# Antibody Fv variants against fluorescence recovery protein

The target was fluorescence recovery protein from an unclassified Synechococcus.

Target sequence: MTQVDWPSTETEIARKAFHKGNERAVTVLIGVIQTKSQSLNSLESVCSLHDYLSTERYEIEGRMEFNYDTILFSLAEMMKRNLIEATDLQGLDPKKVSKIKAMSLF

Starting Fv, numbered sequentially along each chain: VH: QVQLVQSGAEVKKPGASVKVSCKASGYTSTNYSMHWVRQAPGQGLEWMGRIDFLYDTKKYAPRLQDRVTMTRDTSTSTVYMELSSLRSEDTAVYYCARLSSEGYDYWGQGTTVTVSS VL: DVVMTQSPLSLPVTLGQPASISCKSSQSLLLNDDKYGLNWFQQRPGQSPRRLIYEGSNRDSGVPDRFSGSGSGTDFTLKISRVEAEDVGVYYCMQTYDEYITFGQGTRLEIK

All structures and effects described here were predicted by computation rather than measured.

## Heavy CDR-H1, heavy CDR-H2 and light CDR-L1

Round 1 combined heavy Ser33Tyr/light Asp33Ser and ranked lower than the starting design, which remained the reference. Heavy Ser33 had only grazed target Leu105 and Phe106, while light Asp33 had formed a salt bridge with target Lys99. The variant could not be placed reliably on the target. Crowding by the tyrosine and loss of the charge pair were both plausible causes.

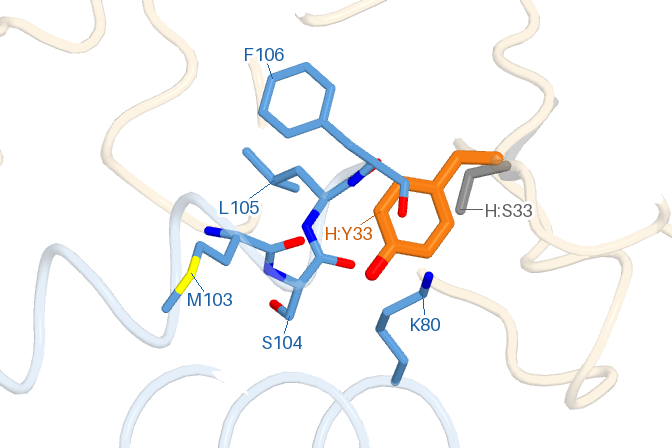
Heavy Ser33Tyr laid onto the earlier pose, with the old side chain gray, the new one orange, and target Lys80 and Met103 to Phe106 blue. Throughout, dashed lines are the polar contacts of just the one model drawn; a bond that most other predictions lack is treated as absent in the text.

In round 2, light Asn32Asp was predicted to be tolerated, with no clear gain, and was not kept. The asparagine had rested against target Met1, Lys95 and Lys99, whereas the aspartate held only Lys99, through packing and a salt bridge. Light Asp33 lost its own bridge to that lysine and light Leu30 left target Lys95, so the new charge pair seemed merely to replace existing contacts.

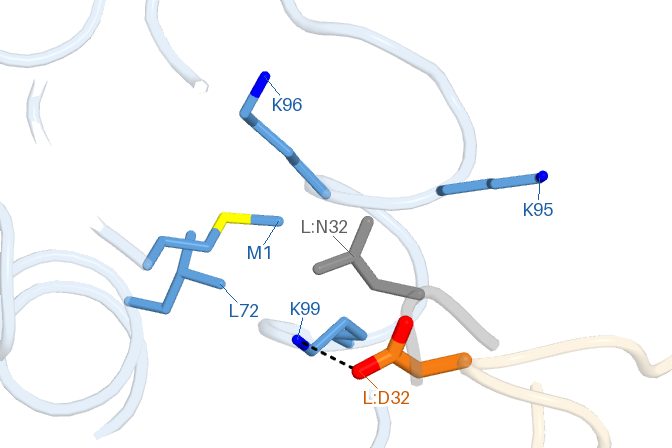
Light Asn32Asp with target Met1, Leu72, Lys95, Lys96 and Lys99.

Heavy His35Ile, in round 3, came out behind in the prediction and was dropped. The histidine had hydrogen-bonded to the backbone of target Leu105, which an isoleucine side chain cannot do. That loss was a likely cause, although the variant gave no trustworthy bound structure to inspect.

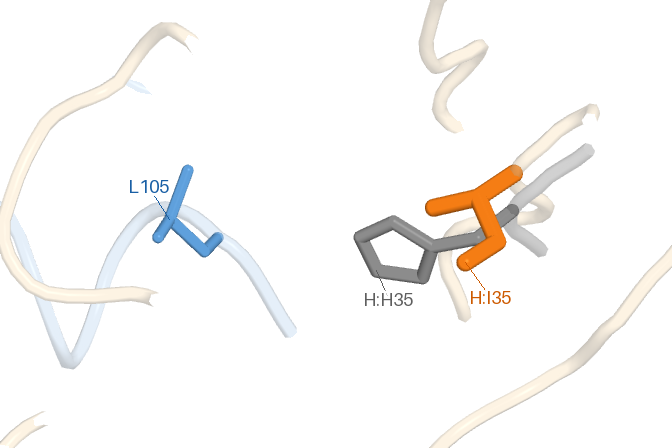
Heavy His35Ile with target Leu105.

Round 4 tried heavy Leu54Lys, which was predicted to bind more tightly and became the reference. This CDR-H2 leucine had made no consistent contact, while the lysine formed a salt bridge with target Glu59. A long, positively charged side chain apparently made use of a carboxylate that leucine could not pair with.

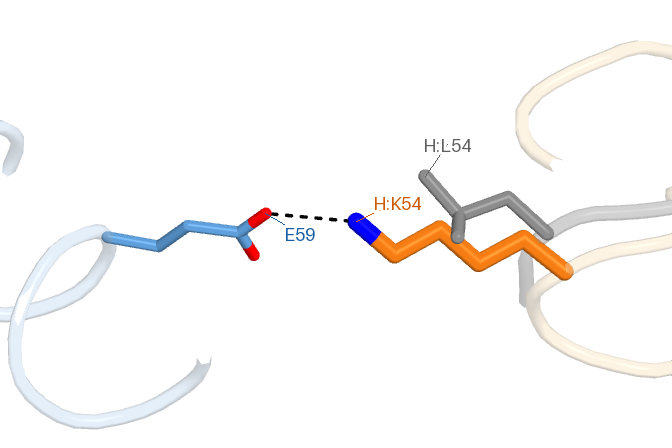
Heavy Leu54Lys with target Glu59.

With light Leu30Ser in round 5, predicted affinity was lower, so the leucine stayed. It had lain against target Lys95, whose long hydrocarbon stem can serve as a nonpolar surface. Serine only brushed target Lys95 and Ser98 and was probably too short to fill the space. The contact between light Glu99 and target Lys101 also disappeared.

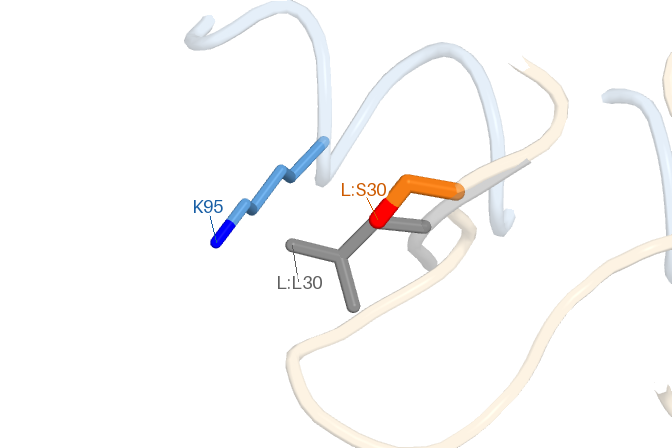
Light Leu30Ser with target Lys95.

Round 6, heavy Tyr55Glu/light Asn32Trp, ranked about level with the reference and was not adopted. The tryptophan preserved the backbone hydrogen bond to target Lys95 and the contacts with Lys95, Lys96 and Lys99, and also reached Met1, Asp5, Leu72 and Asp93. Heavy Glu55 still lay against target Arg81 and added a salt bridge to it, but sat near the like charge of target Glu56. Gains and penalties may have cancelled, though the paired changes could not be judged separately.

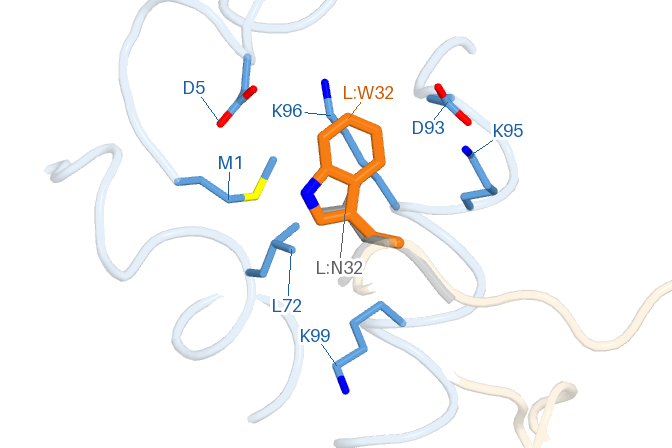
Light Asn32Trp with target Met1, Asp5, Leu72, Asp93, Lys95, Lys96 and Lys99.

## Light CDR-L3, light CDR-L1 and heavy CDR-H3

Light Tyr97Glu/Tyr100Phe came out ahead in the prediction in round 7, and both CDR-L3 changes entered the reference. Light Glu97 touched and hydrogen-bonded to target Ser98, just as the tyrosine had. Light Tyr100 had skimmed target Leu105, and the phenylalanine had no lasting contact. The contacts did not explain the gain, although an acid may have suited this lysine-rich stretch of the target.

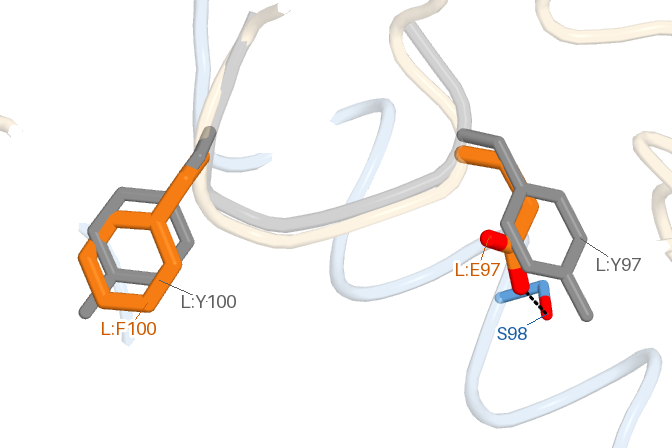
Light Tyr97Glu/Tyr100Phe with target Ser98.

In round 8, light Leu30Tyr was predicted to bind much more weakly and was discarded. The ring still met target Lys95, but nearby light Asn32 lost its backbone hydrogen bond to that residue and its contacts with target Leu72 and Lys96. The extra bulk may have shifted CDR-L1 away from the target.

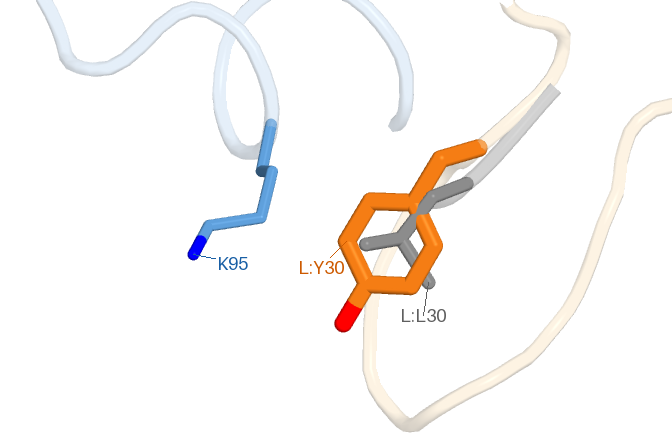
Light Leu30Tyr with target Lys95.

Round 9 tested light Leu30Trp, which ranked far lower and left the reference unchanged. Contact with target Lys95 survived, but light Asn32 again lost its backbone hydrogen bond and its contact with target Leu72, and light Leu31 came away from target Ser98. Taken with serine and tyrosine, this suggested that light position 30 needed a side chain large enough to reach the lysine yet small enough to leave its neighbours seated.

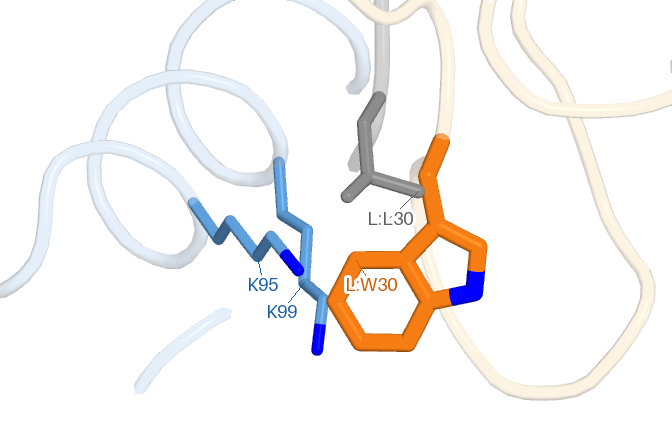
Light Leu30Trp with target Lys95 and Lys99.

Heavy Ser101Met/light Leu31His, in round 10, was predicted to be advantageous and became the reference. In CDR-H3, the serine had touched only target Phe106, while the longer, flexible methionine also covered Lys99, Ala102 and Met103. Light His31 retained the leucine's contacts with target Ser98 and Lys99 but gave up Ala102.

Elsewhere, heavy Arg50 gained hydrogen bonds to the backbone of target Ser104 and Leu105. Light Asn32 lost target Leu72 and Lys99, and light Ile101 lost target Leu105. Broader nonpolar packing by the methionine was one possible explanation for the gain, but neither change was tested alone.

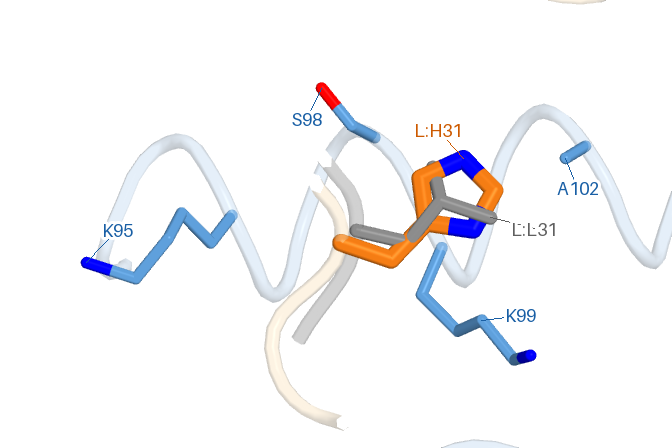
Light Leu31His with target Lys95, Ser98, Lys99 and Ala102.

For light Glu97Asp in round 11, predicted affinity was higher, and the change was carried forward. The aspartate stayed against target Ser98 without the glutamate's hydrogen bond, and light Ile101 regained target Leu105. The shorter acid may have let CDR-L3 settle more comfortably while keeping its charge.

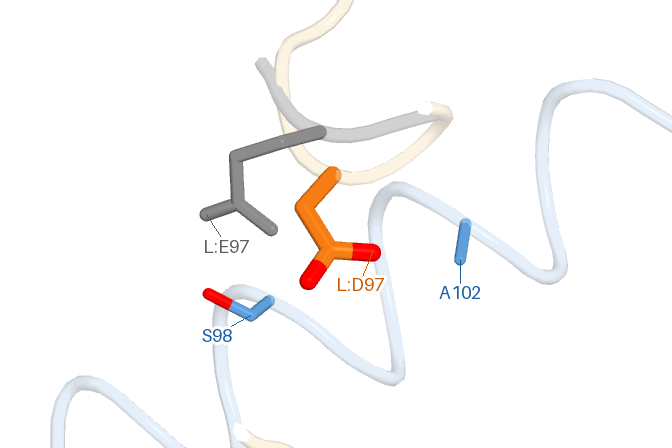
Light Glu97Asp with target Ser98 and Ala102.

## Heavy CDR-H2 and light CDR-L3

Round 12 introduced heavy Tyr55Leu, which was predicted to be damaging and was not kept. The tyrosine had leaned on target Arg81 and hydrogen-bonded to target Glu77. Leucine touched target Lys80 and Arg81 but had no hydroxyl for that bond. New contacts from heavy Ser33 to target Phe106, light Asp33 to target Lys99 and light Asp97 to target Ser98 apparently failed to compensate.

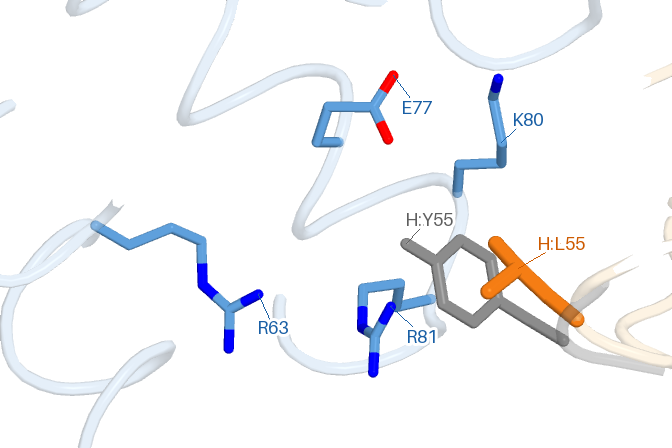
Heavy Tyr55Leu with target Arg63, Glu77, Lys80 and Arg81.

Heavy Tyr55Gln/Thr57Tyr ranked lower in round 13, so the reference stood. The glutamine left target Glu77 and Arg81 and made only glancing contact with Glu59. Heavy Tyr57 still reached target Arg81, but lacked the threonine's contact with Asn82 and its hydrogen bond to the Lys80 backbone. Either change could have been responsible, and the drop came even though heavy Ser33 gained target Phe106 and light Asp98 formed a salt bridge with target Lys101.

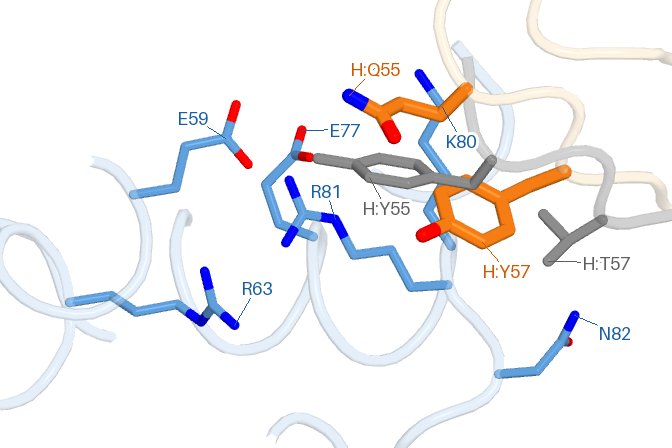
Heavy Tyr55Gln/Thr57Tyr with target Glu59, Arg63, Glu77, Lys80, Arg81 and Asn82.

In round 14, light Phe100Tyr left predicted affinity essentially unchanged, and the phenylalanine was retained. It had made no regular contact, and the restored tyrosine only grazed target Leu105, while light Asp98 gained a salt bridge to target Lys101. This reversal suggested that the gain in round 7 owed more to light position 97, although the background had changed since then.

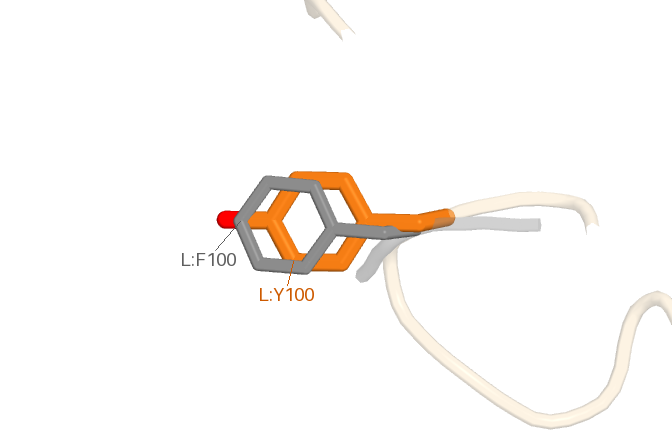
Light Phe100Tyr, with no target residue near enough to be drawn.

Round 15 paired heavy Tyr55Ser/light Thr96Ser, came out far behind in the prediction and was rejected. Heavy Ser55 kept contact with target Arg81 but lost the hydrogen bond to Glu77, and heavy Lys54 now sat near the positive charge of Arg81. Light Ser96 touched target Phe106 as the threonine had. The contacts pointed toward CDR-H2, but the loss of the threonine's methyl group could also have contributed.

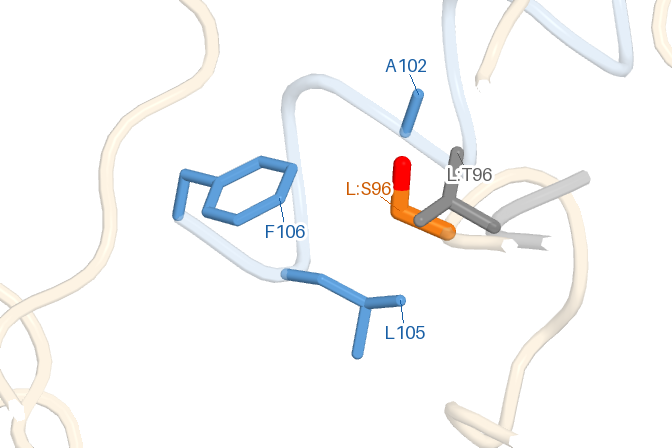
Light Thr96Ser with target Ala102, Leu105 and Phe106.

## The whole interface

The best design was the reference set in round 11, which ranked far higher than the start and had a confidently predicted interface. It carried heavy Leu54Lys/Ser101Met and light Leu31His/Tyr97Asp/Tyr100Phe.

Final Fv: VH: QVQLVQSGAEVKKPGASVKVSCKASGYTSTNYSMHWVRQAPGQGLEWMGRIDFKYDTKKYAPRLQDRVTMTRDTSTSTVYMELSSLRSEDTAVYYCARLSMEGYDYWGQGTTVTVSS VL: DVVMTQSPLSLPVTLGQPASISCKSSQSLLHNDDKYGLNWFQQRPGQSPRRLIYEGSNRDSGVPDRFSGSGSGTDFTLKISRVEAEDVGVYYCMQTDDEFITFGQGTRLEIK

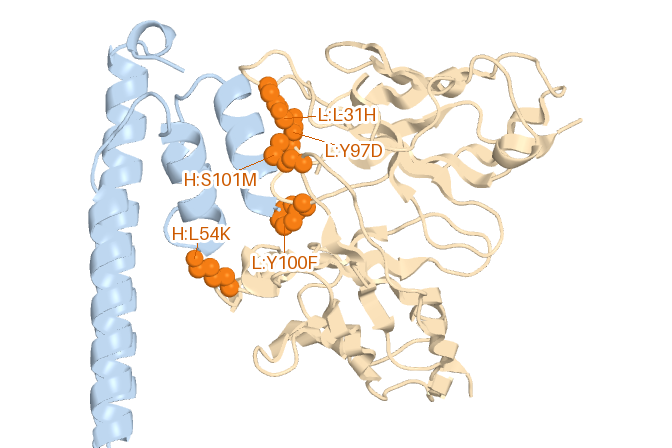
The final complex, with the target pale blue, the binder pale orange and the side chains that differ from the start as orange spheres.

At the target's C-terminus, the predictions favored nonpolar packing combined with hydrogen bonds to the backbone. Heavy Leu99, heavy Met101, light Thr96 and light Ile101 supplied the packing around target Leu105 and Phe106, while heavy His35 and Arg50 supplied the hydrogen bonds.

Along the target helix from Lys95 to Lys101, they favored a medium-sized aliphatic side chain at light 30 and a short acid at light 97. Light Asn32 held the backbone of target Lys95, and light Asp33 and Glu55 paired with target Lys99.

Around target Glu77 to Asn82, the preferred arrangement had an acid at heavy 52 for Lys80, tyrosine at heavy 55 and threonine at heavy 57. Lysine outranked leucine at heavy 54, although its bridge to target Glu59 was not among the final contacts.

The predictions argued against serine or a large aromatic at light 30, and against giving up the hydrogen-bonding side chains at heavy 35 and 55 for aliphatic ones. Extra contacts alone did not ensure higher predicted affinity, so each change also had to be judged by what its neighbours lost.